# Edits to a minibinder against the transcriptional regulator NrdR

The binder covers the edge and one face of a β-sheet in the transcriptional regulator NrdR, together with the helix that follows it. The binder has 87 residues. Its second strand pairs with the exposed edge of the target's sheet, its second helix lies across the sheet, and both of its helices meet the target's helix. All structures and binding outcomes described here are computed predictions rather than measurements.

Target sequence: MKCPMCGSDNITTVDSRSDHDSIVRRKKCLACNHRWSTIEIDKDQWYSALQIKEERKRGRPKDD

Starting binder sequence: SSFLDELEDMLVEFLRENLEEVAAEVLEKFGAKITITPFKDGDKIVVMITFSPDVSEDTTKKVTDYVHEAVKRIIKEFVEMVKAALG

Here is the predicted structure of the unmutated complex.
Amino acid sequence: MKCPMCGSDNITTVDSRSDHDSIVRRKKCLACNHRWSTIEIDKDQWYSALQIKEERKRGRPKDD
Amino acid sequence: SSFLDELEDMLVEFLRENLEEVAAEVLEKFGAKITITPFKDGDKIVVMITFSPDVSEDTTKKVTDYVHEAVKRIIKEFVEMVKAALG
Repeated sequence: MKCPMCGSDNITTVDSRSDHDSIVRRKKCLACNHRWSTIEIDKDQWYSALQIKEERKRGRPKDD
Repeated sequence: SSFLDELEDMLVEFLRENLEEVAAEVLEKFGAKITITPFKDGDKIVVMITFSPDVSEDTTKKVTDYVHEAVKRIIKEFVEMVKAALG
């Protein structure tokens, strides 16, 4: 990720917190001092919800 | 696979559409002008929130929490829609 203000890759995370589904971060550019927030969602979090439904359908032919 | 890649692209688009409304809600509720940008980054979907320079740090924390709750709701809605389509 690069700074949305100046495009520098010299950034740091100044705060992080998480729940089961996502990580919320506060970011700061060390080049221009711009600050922003991010919410990060791992693909596995929402893929697992879909996989649970798909596994039930494909793993039990007699459920047809 | 291409099916999962397509679903990911659809989720990013679904987030983009719904988060435009959330940005309008934030302006009305908090007086904060923000831009919310969802995108793919490796194994993650990232929702970036940028704030106009006049928004205080305390307000950025409150707004970030508001947007976070909205993102969770929007993802749940998307997953429900996909589950229904898959039958």

Each variant is made from, and compared with, the best design so far, called the working design. Edited residues always belong to the binder.

## Glu8 to Ser and Val82 to Leu

Glu8 to Ser in the first helix, with Val82 to Leu in the second, is predicted to leave binding about the same. Glu8 packs against the target's Lys43 and Trp46 and forms a salt bridge with Lys43. Serine retains only the Lys43 packing, but the binder's Asp5 takes up a salt bridge with that lysine, which may compensate. Leu82 rests on the target's Leu50 as valine does. The starting design remains the working design.

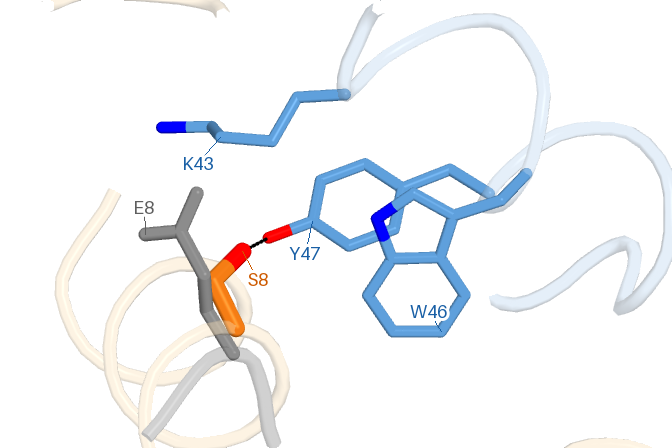
Glu8 to Ser beside Lys43, Trp46 and Tyr47, with the old side chain in gray, the new one in orange and the target's residues in blue. Throughout, dashed lines are the polar contacts of just the one model drawn; the text goes by what most predictions agree on, which may be fewer bonds.

## Ile49 to Tyr and Glu57 to Gln

Ile49 to Tyr in the second strand, with Glu57 to Gln in the second helix, is predicted to impair binding severely. Tyrosine keeps the backbone hydrogen bond and packing with the target's Ser37 and also reaches Ile39. Neutral glutamine loses the salt bridges to the target's Arg26 and Arg35, while the binder's Thr60 and Thr64 lose hydrogen bonds to Arg26 and Ser37, respectively. The bulky ring may disturb how the helix sits on the sheet, but this variant cannot separate that from the lost charge. Both edits are discarded.

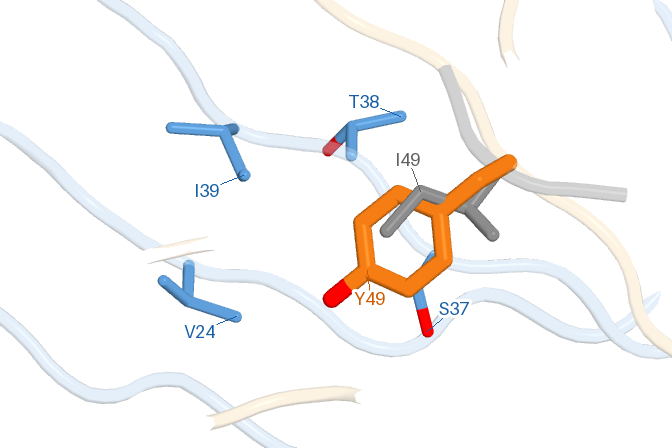
Ile49 to Tyr near the target's Val24, Ser37, Thr38 and Ile39.

## Val67 to Thr

Val67 to Thr, in the second helix, has no clear effect on predicted binding. The two side chains are similar in shape, and each only grazes the target's Ile39, so the added hydroxyl probably changes little at the interface. The working design keeps valine.

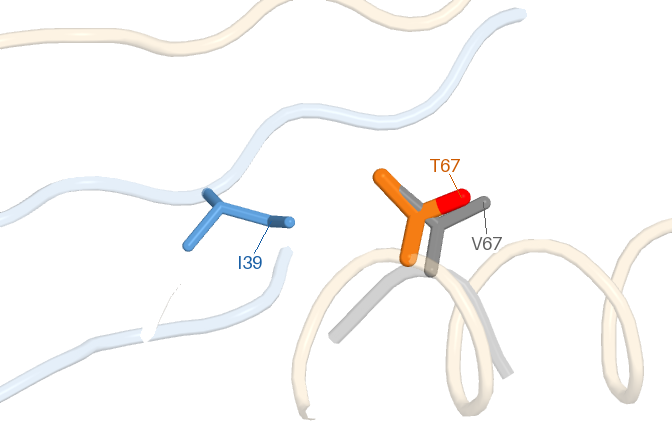
Val67 to Thr beside the target's Ile39.

## Leu11 to Gly and Asp65 to Ser

With Leu11 to Gly in the first helix and Asp65 to Ser in the second, predicted binding holds steady. Glycine gives up most of leucine's contact with the target's Trp46, and the binder's Leu7 and Glu8 also leave that ring. Serine loses the salt bridge to the target's Arg17. New packing of the binder's Lys40 and Ile45 on the target's Lys43 may partly offset these losses. Neither edit is kept.

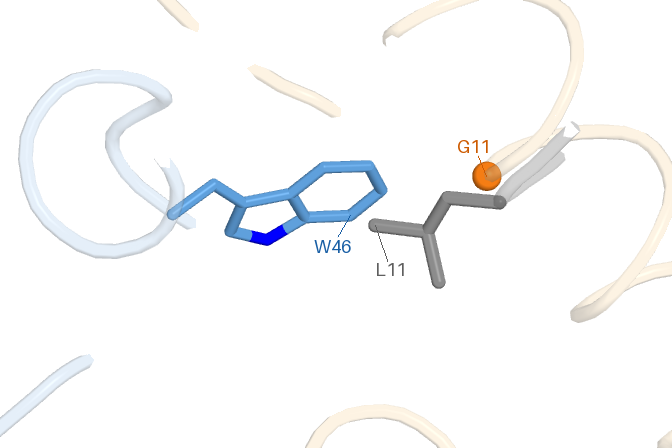
Leu11 to Gly beside the target's Trp46.

## Phe51 to Asp

Phe51 to Asp, in the second strand, is predicted to make little difference to binding. Phenylalanine lightly brushes the target's Arg26, His34 and Ser37, whereas aspartate forms a salt bridge with Arg26. The binder's Thr60 meanwhile loses its hydrogen bond to that arginine, suggesting an exchange of polar partners with no net gain. Phenylalanine stays.

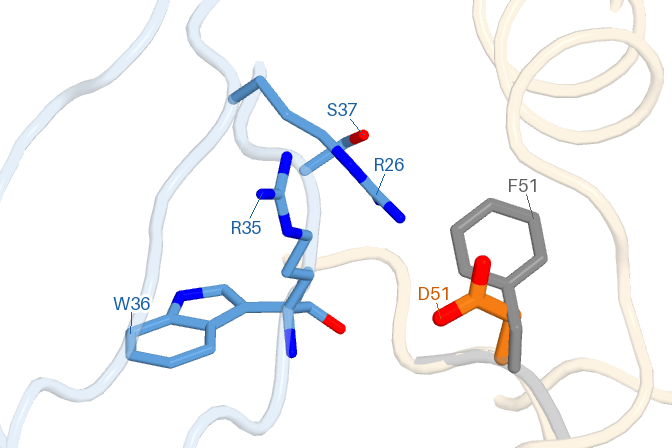
Phe51 to Asp near the target's Arg26, Arg35, Trp36 and Ser37.

## Val71 to Phe

Val71 to Phe, in the second helix, leaves predicted binding essentially unchanged. Valine packs on the target's Ile41, and the larger ring spans both Ile39 and Ile41. The binder's Ile75 loses its own contact with Ile41, so the ring may simply redistribute packing over this hydrophobic patch. The edit is set aside.

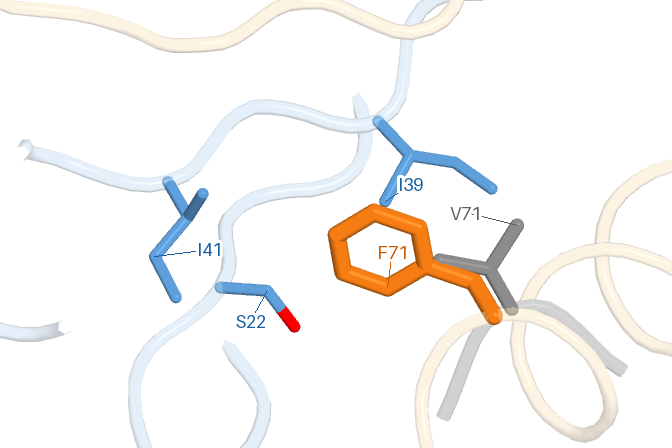
Val71 to Phe near the target's Ser22, Ile39 and Ile41.

## Thr50 to Asn and Val67 to Thr

Thr50 to Asn in the second strand, with Val67 to Thr in the second helix, is predicted to improve binding. Asparagine preserves threonine's packing on the target's Pro4, and its longer polar side chain adds a hydrogen bond to His34. The binder's Ile49 also gains contact with the target's Ile39, which position 67 still only skims. Since Val67 to Thr was neutral alone, Asn50 is the likelier source of the gain, although the pair could act together. Both edits enter the working design.

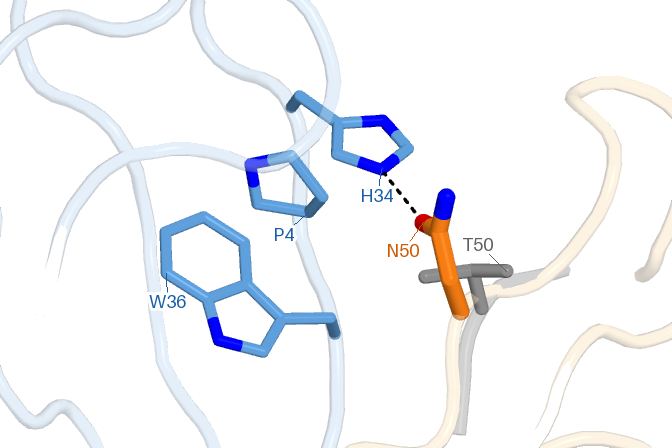
Thr50 to Asn near the target's Pro4, His34 and Trp36.

## Asp5 to Glu

Asp5 to Glu, in the first helix, is predicted to be neutral for binding. The edit lengthens the side chain and preserves its charge, but neither acid holds a steady contact with the target. New packing of the binder's Leu4 on the target's Ile52, and of Lys83 on Leu50, brings no evident benefit. Aspartate is retained.

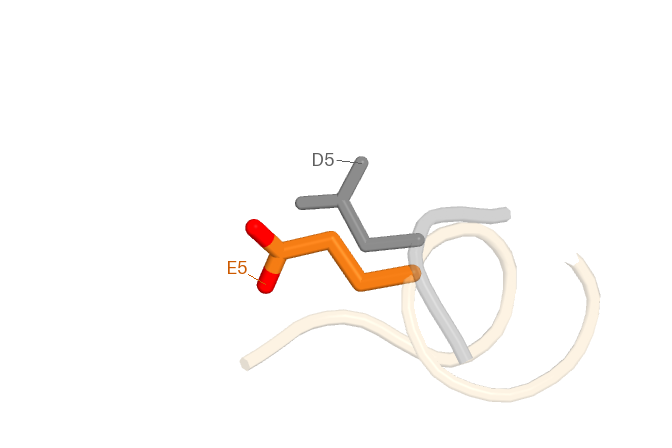
Asp5 to Glu, with the old binder laid onto the new pose and no target residue close enough to be drawn.

## Val46 to Glu and Val47 to Met

Val46 to Glu and Val47 to Met, both in the second strand, are together predicted to impair binding. Val46 packs on the target's Thr38, whereas glutamate shifts to Met1 and brings a negative charge close to Glu40. Met47 keeps the backbone hydrogen bond to the target's Ile39 and adds packing on Ile39 and Ile41, while the binder's Val71 loses Ile41. Charge repulsion and crowding are both plausible causes, and neither is isolated. Both valines stay.

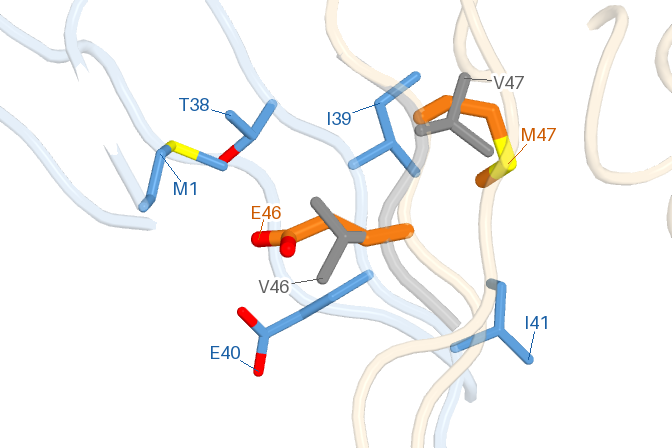
Val46 to Glu and Val47 to Met near the target's Met1, Thr38, Ile39, Glu40 and Ile41.

## Lys44 to Ala and Thr60 to Ser

Lys44 to Ala in the second strand, with Thr60 to Ser in the second helix, produces no clear shift in predicted binding. Alanine still touches the target's Glu40, but gives up both the salt bridge to it and an unfavorable approach to Arg25, effects that may cancel. Serine loses most of threonine's packing on the target's Arg26, and the binder's Asp43 gains a salt bridge with the target's Lys43. The working design is unchanged.

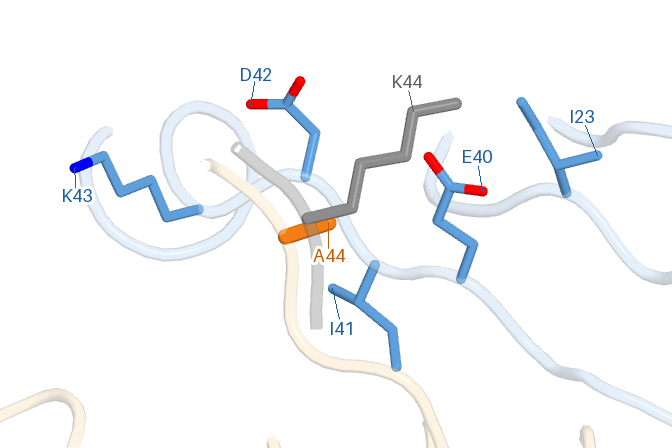
Lys44 to Ala near the target's Glu40, Ile41, Asp42 and Lys43.

## Leu7 to Phe and Asp65 to His

Predicted binding stays level with Leu7 to Phe in the first helix and Asp65 to His in the second. Phenylalanine extends leucine's contact with the target's Trp46 to Leu50, but the binder's Phe78 comes away from Trp46, so one ring may be standing in for another. Histidine loses the salt bridge to the target's Arg17 and finds no steady partner. The pair is not adopted.

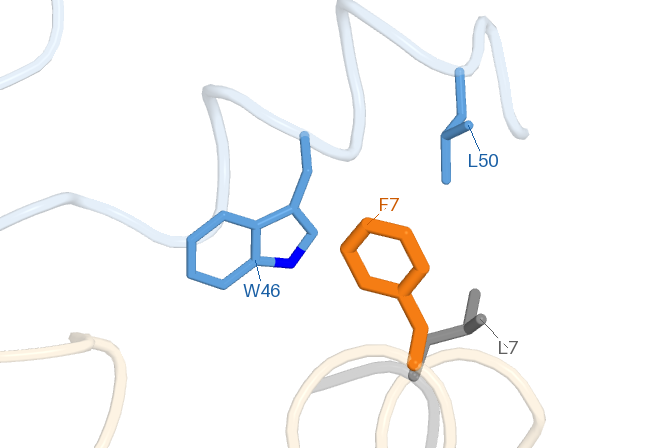
Leu7 to Phe beside the target's Trp46 and Leu50.

## Asp65 to Leu and Lys83 to Gln

Asp65 to Leu and Lys83 to Gln, both in the second helix, are predicted to have little effect on binding. Glutamine, like lysine in the working design, makes only glancing contact with the target's Ala49 and Leu50. Leucine forfeits the salt bridge to the target's Arg17. Serine and histidine did the same without an evident net cost, which suggests that this bridge contributes little. Neither edit is carried forward.

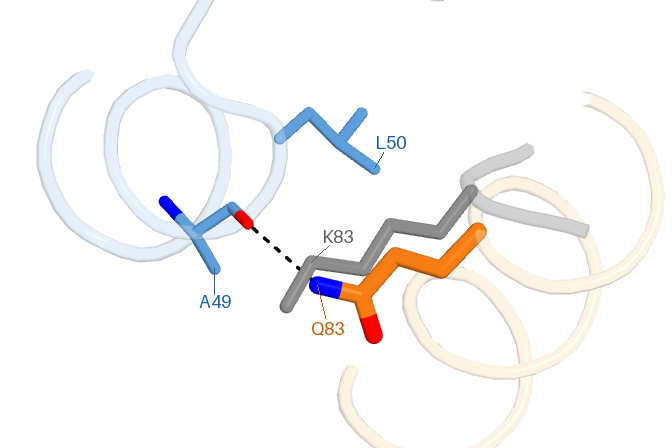
Lys83 to Gln near the target's Ala49 and Leu50.

## Val82 to Glu

Val82 to Glu, near the end of the second helix, is predicted neither to improve nor to impair binding. Glutamate packs on the target's Leu50, as valine and leucine do. The position is probably exposed enough for the side chain's carbons to touch the target while its charge stays in water. Valine remains.

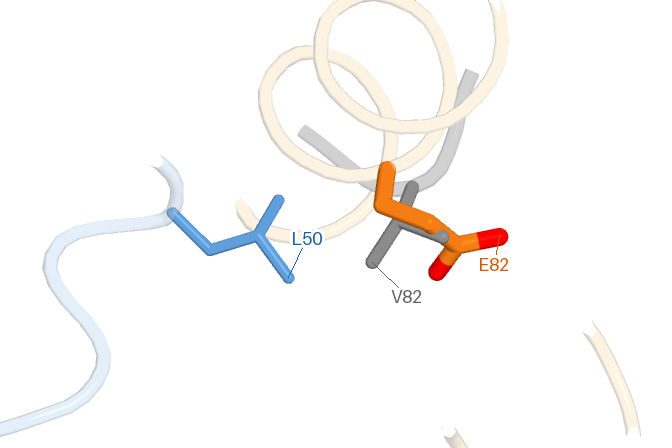
Val82 to Glu beside the target's Leu50.

## Glu57 to Ala

Glu57 to Ala, early in the second helix, leaves predicted binding much as it was. The working design's salt bridge to the target's Arg26 gives way to a hydrogen bond from the binder's backbone. The charge therefore appears dispensable here. This casts suspicion on Tyr49 in the earlier severe loss, although alanine and glutamine need not behave alike. The edit is not kept.

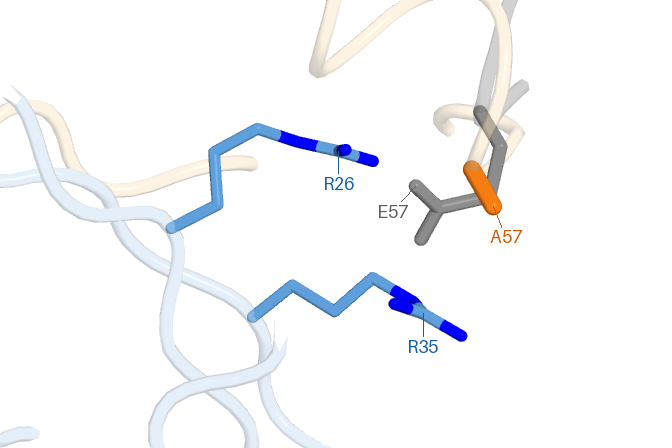
Glu57 to Ala near the target's Arg26 and Arg35.

## Lys83 to Arg

Lys83 to Arg, near the end of the second helix, gives about the same predicted binding. Where lysine only brushes the target's Ala49 and Leu50, arginine packs on Leu50 and Lys53. It also brings its positive charge close to Lys53, which may cancel the value of the extra packing. Lysine is retained.

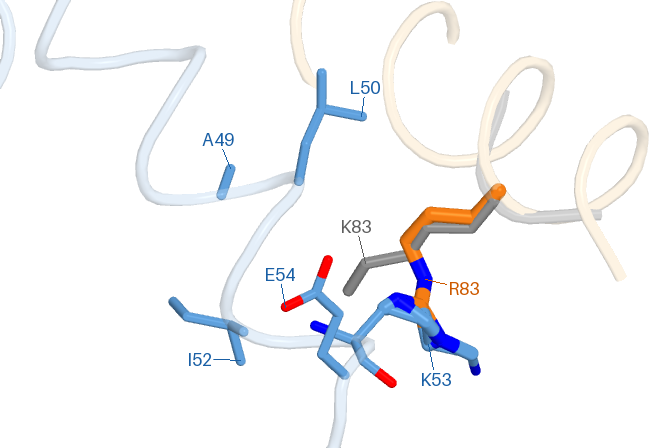
Lys83 to Arg near the target's Ala49, Leu50, Lys53 and Glu54.

## Thr60 to Ser

Thr60 to Ser, alone this time, is predicted to leave binding unaltered. At this site in the second helix, threonine's packing on the target's Arg26 is replaced by a hydrogen bond. The binder's Phe51 gains a backbone hydrogen bond with the target's Arg35, while Phe39 and Ile49 lose packing on Met1 and Ile39, respectively. Either small hydroxyl side chain seems adequate, and threonine stays.

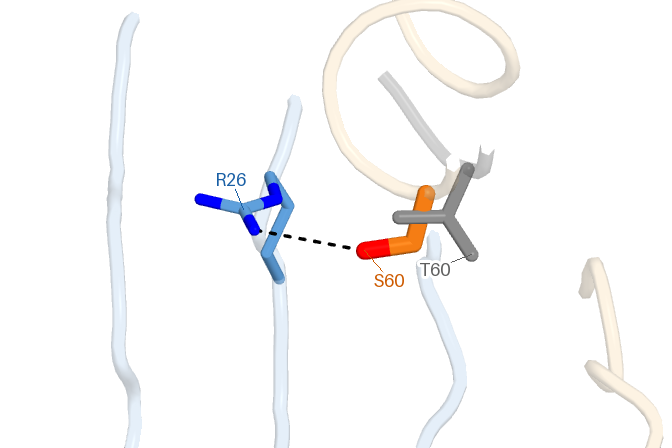
Thr60 to Ser beside the target's Arg26.

## Val79 to Thr

Val79 to Thr, in the second helix, is predicted to improve binding. In the working design, valine sits only loosely against the target's Trp46, Ala49 and Leu50. Threonine packs on Leu50 and forms a hydrogen bond with Trp46, so the gain plausibly comes from placing a hydroxyl by a polar partner without adding bulk. The binder's Glu8 also moves from Trp46 to the target's Tyr47, where it packs and forms a hydrogen bond. Thr79 joins the working design.

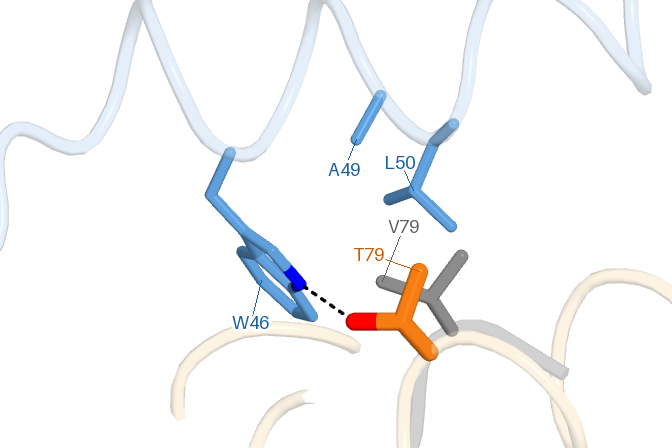
Val79 to Thr near the target's Trp46, Ala49 and Leu50.

## Ile75 to Tyr

Ile75 to Tyr, in the second helix, yields no appreciable change in predicted binding. Isoleucine packs on the target's Ile41, and tyrosine adds Asp21 and Trp46. The contacts do not explain why this broader reach brings no gain. Isoleucine is kept.

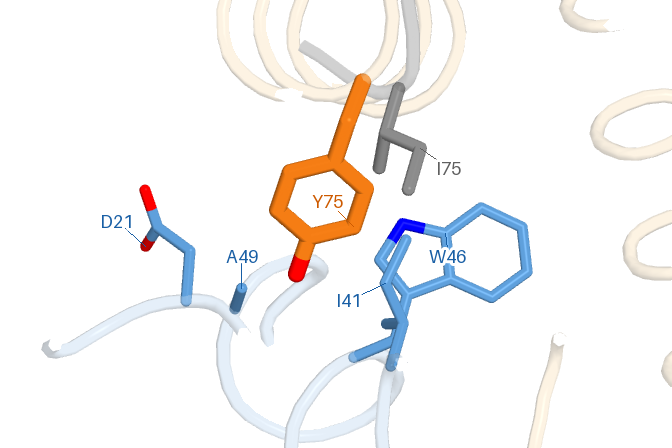
Ile75 to Tyr near the target's Asp21, Ile41, Trp46 and Ala49.

## The resulting design

The best design overall carries Thr50 to Asn, Val67 to Thr and Val79 to Thr. It is predicted to bind better than the starting design, and its interface is modelled with confidence.

Final binder sequence: SSFLDELEDMLVEFLRENLEEVAAEVLEKFGAKITITPFKDGDKIVVMINFSPDVSEDTTKKVTDYTHEAVKRIIKEFTEMVKAALG

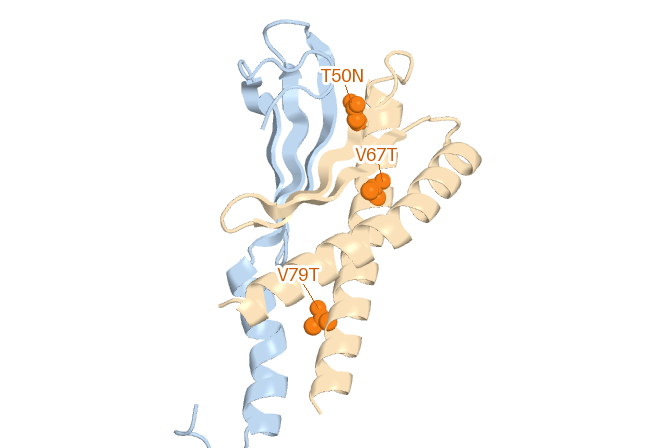
The whole final complex, with the target in pale blue, the binder in pale orange and the side chains that differ from the start as orange spheres.

## What the predictions favor

The predicted interface is built on strand pairing, with the binder's Ile45, Val47 and Ile49 making backbone hydrogen bonds to the target's Ile41, Ile39 and Ser37, respectively. The predictions favor keeping compact, branched hydrophobic side chains along this strand. The binder's Val71 and Ile75 cover the target's Ile39 and Ile41, while Leu7, Leu11 and Phe78 surround Trp46. Aromatic replacements at 7, 71 and 75 bring no gain.

Both predicted improvements involve small, neutral side chains that combine packing with a hydrogen bond: asparagine at binder position 50 for the target's His34, and threonine at 79 for Trp46. The binder's Thr64 and His68 supply further hydrogen bonds, to the target's Ser37 and Ser22, though neither was edited. Charged side chains at binder positions 8, 44, 57 and 65 appear replaceable, and positions 82 and 83 tolerate varied chemistry.

The combinations to avoid are Tyr49 with Gln57, and Glu46 with Met47. These edits were tested only in pairs, but they suggest caution with extra bulk on the pairing strand and with negative charge next to the target's Glu40.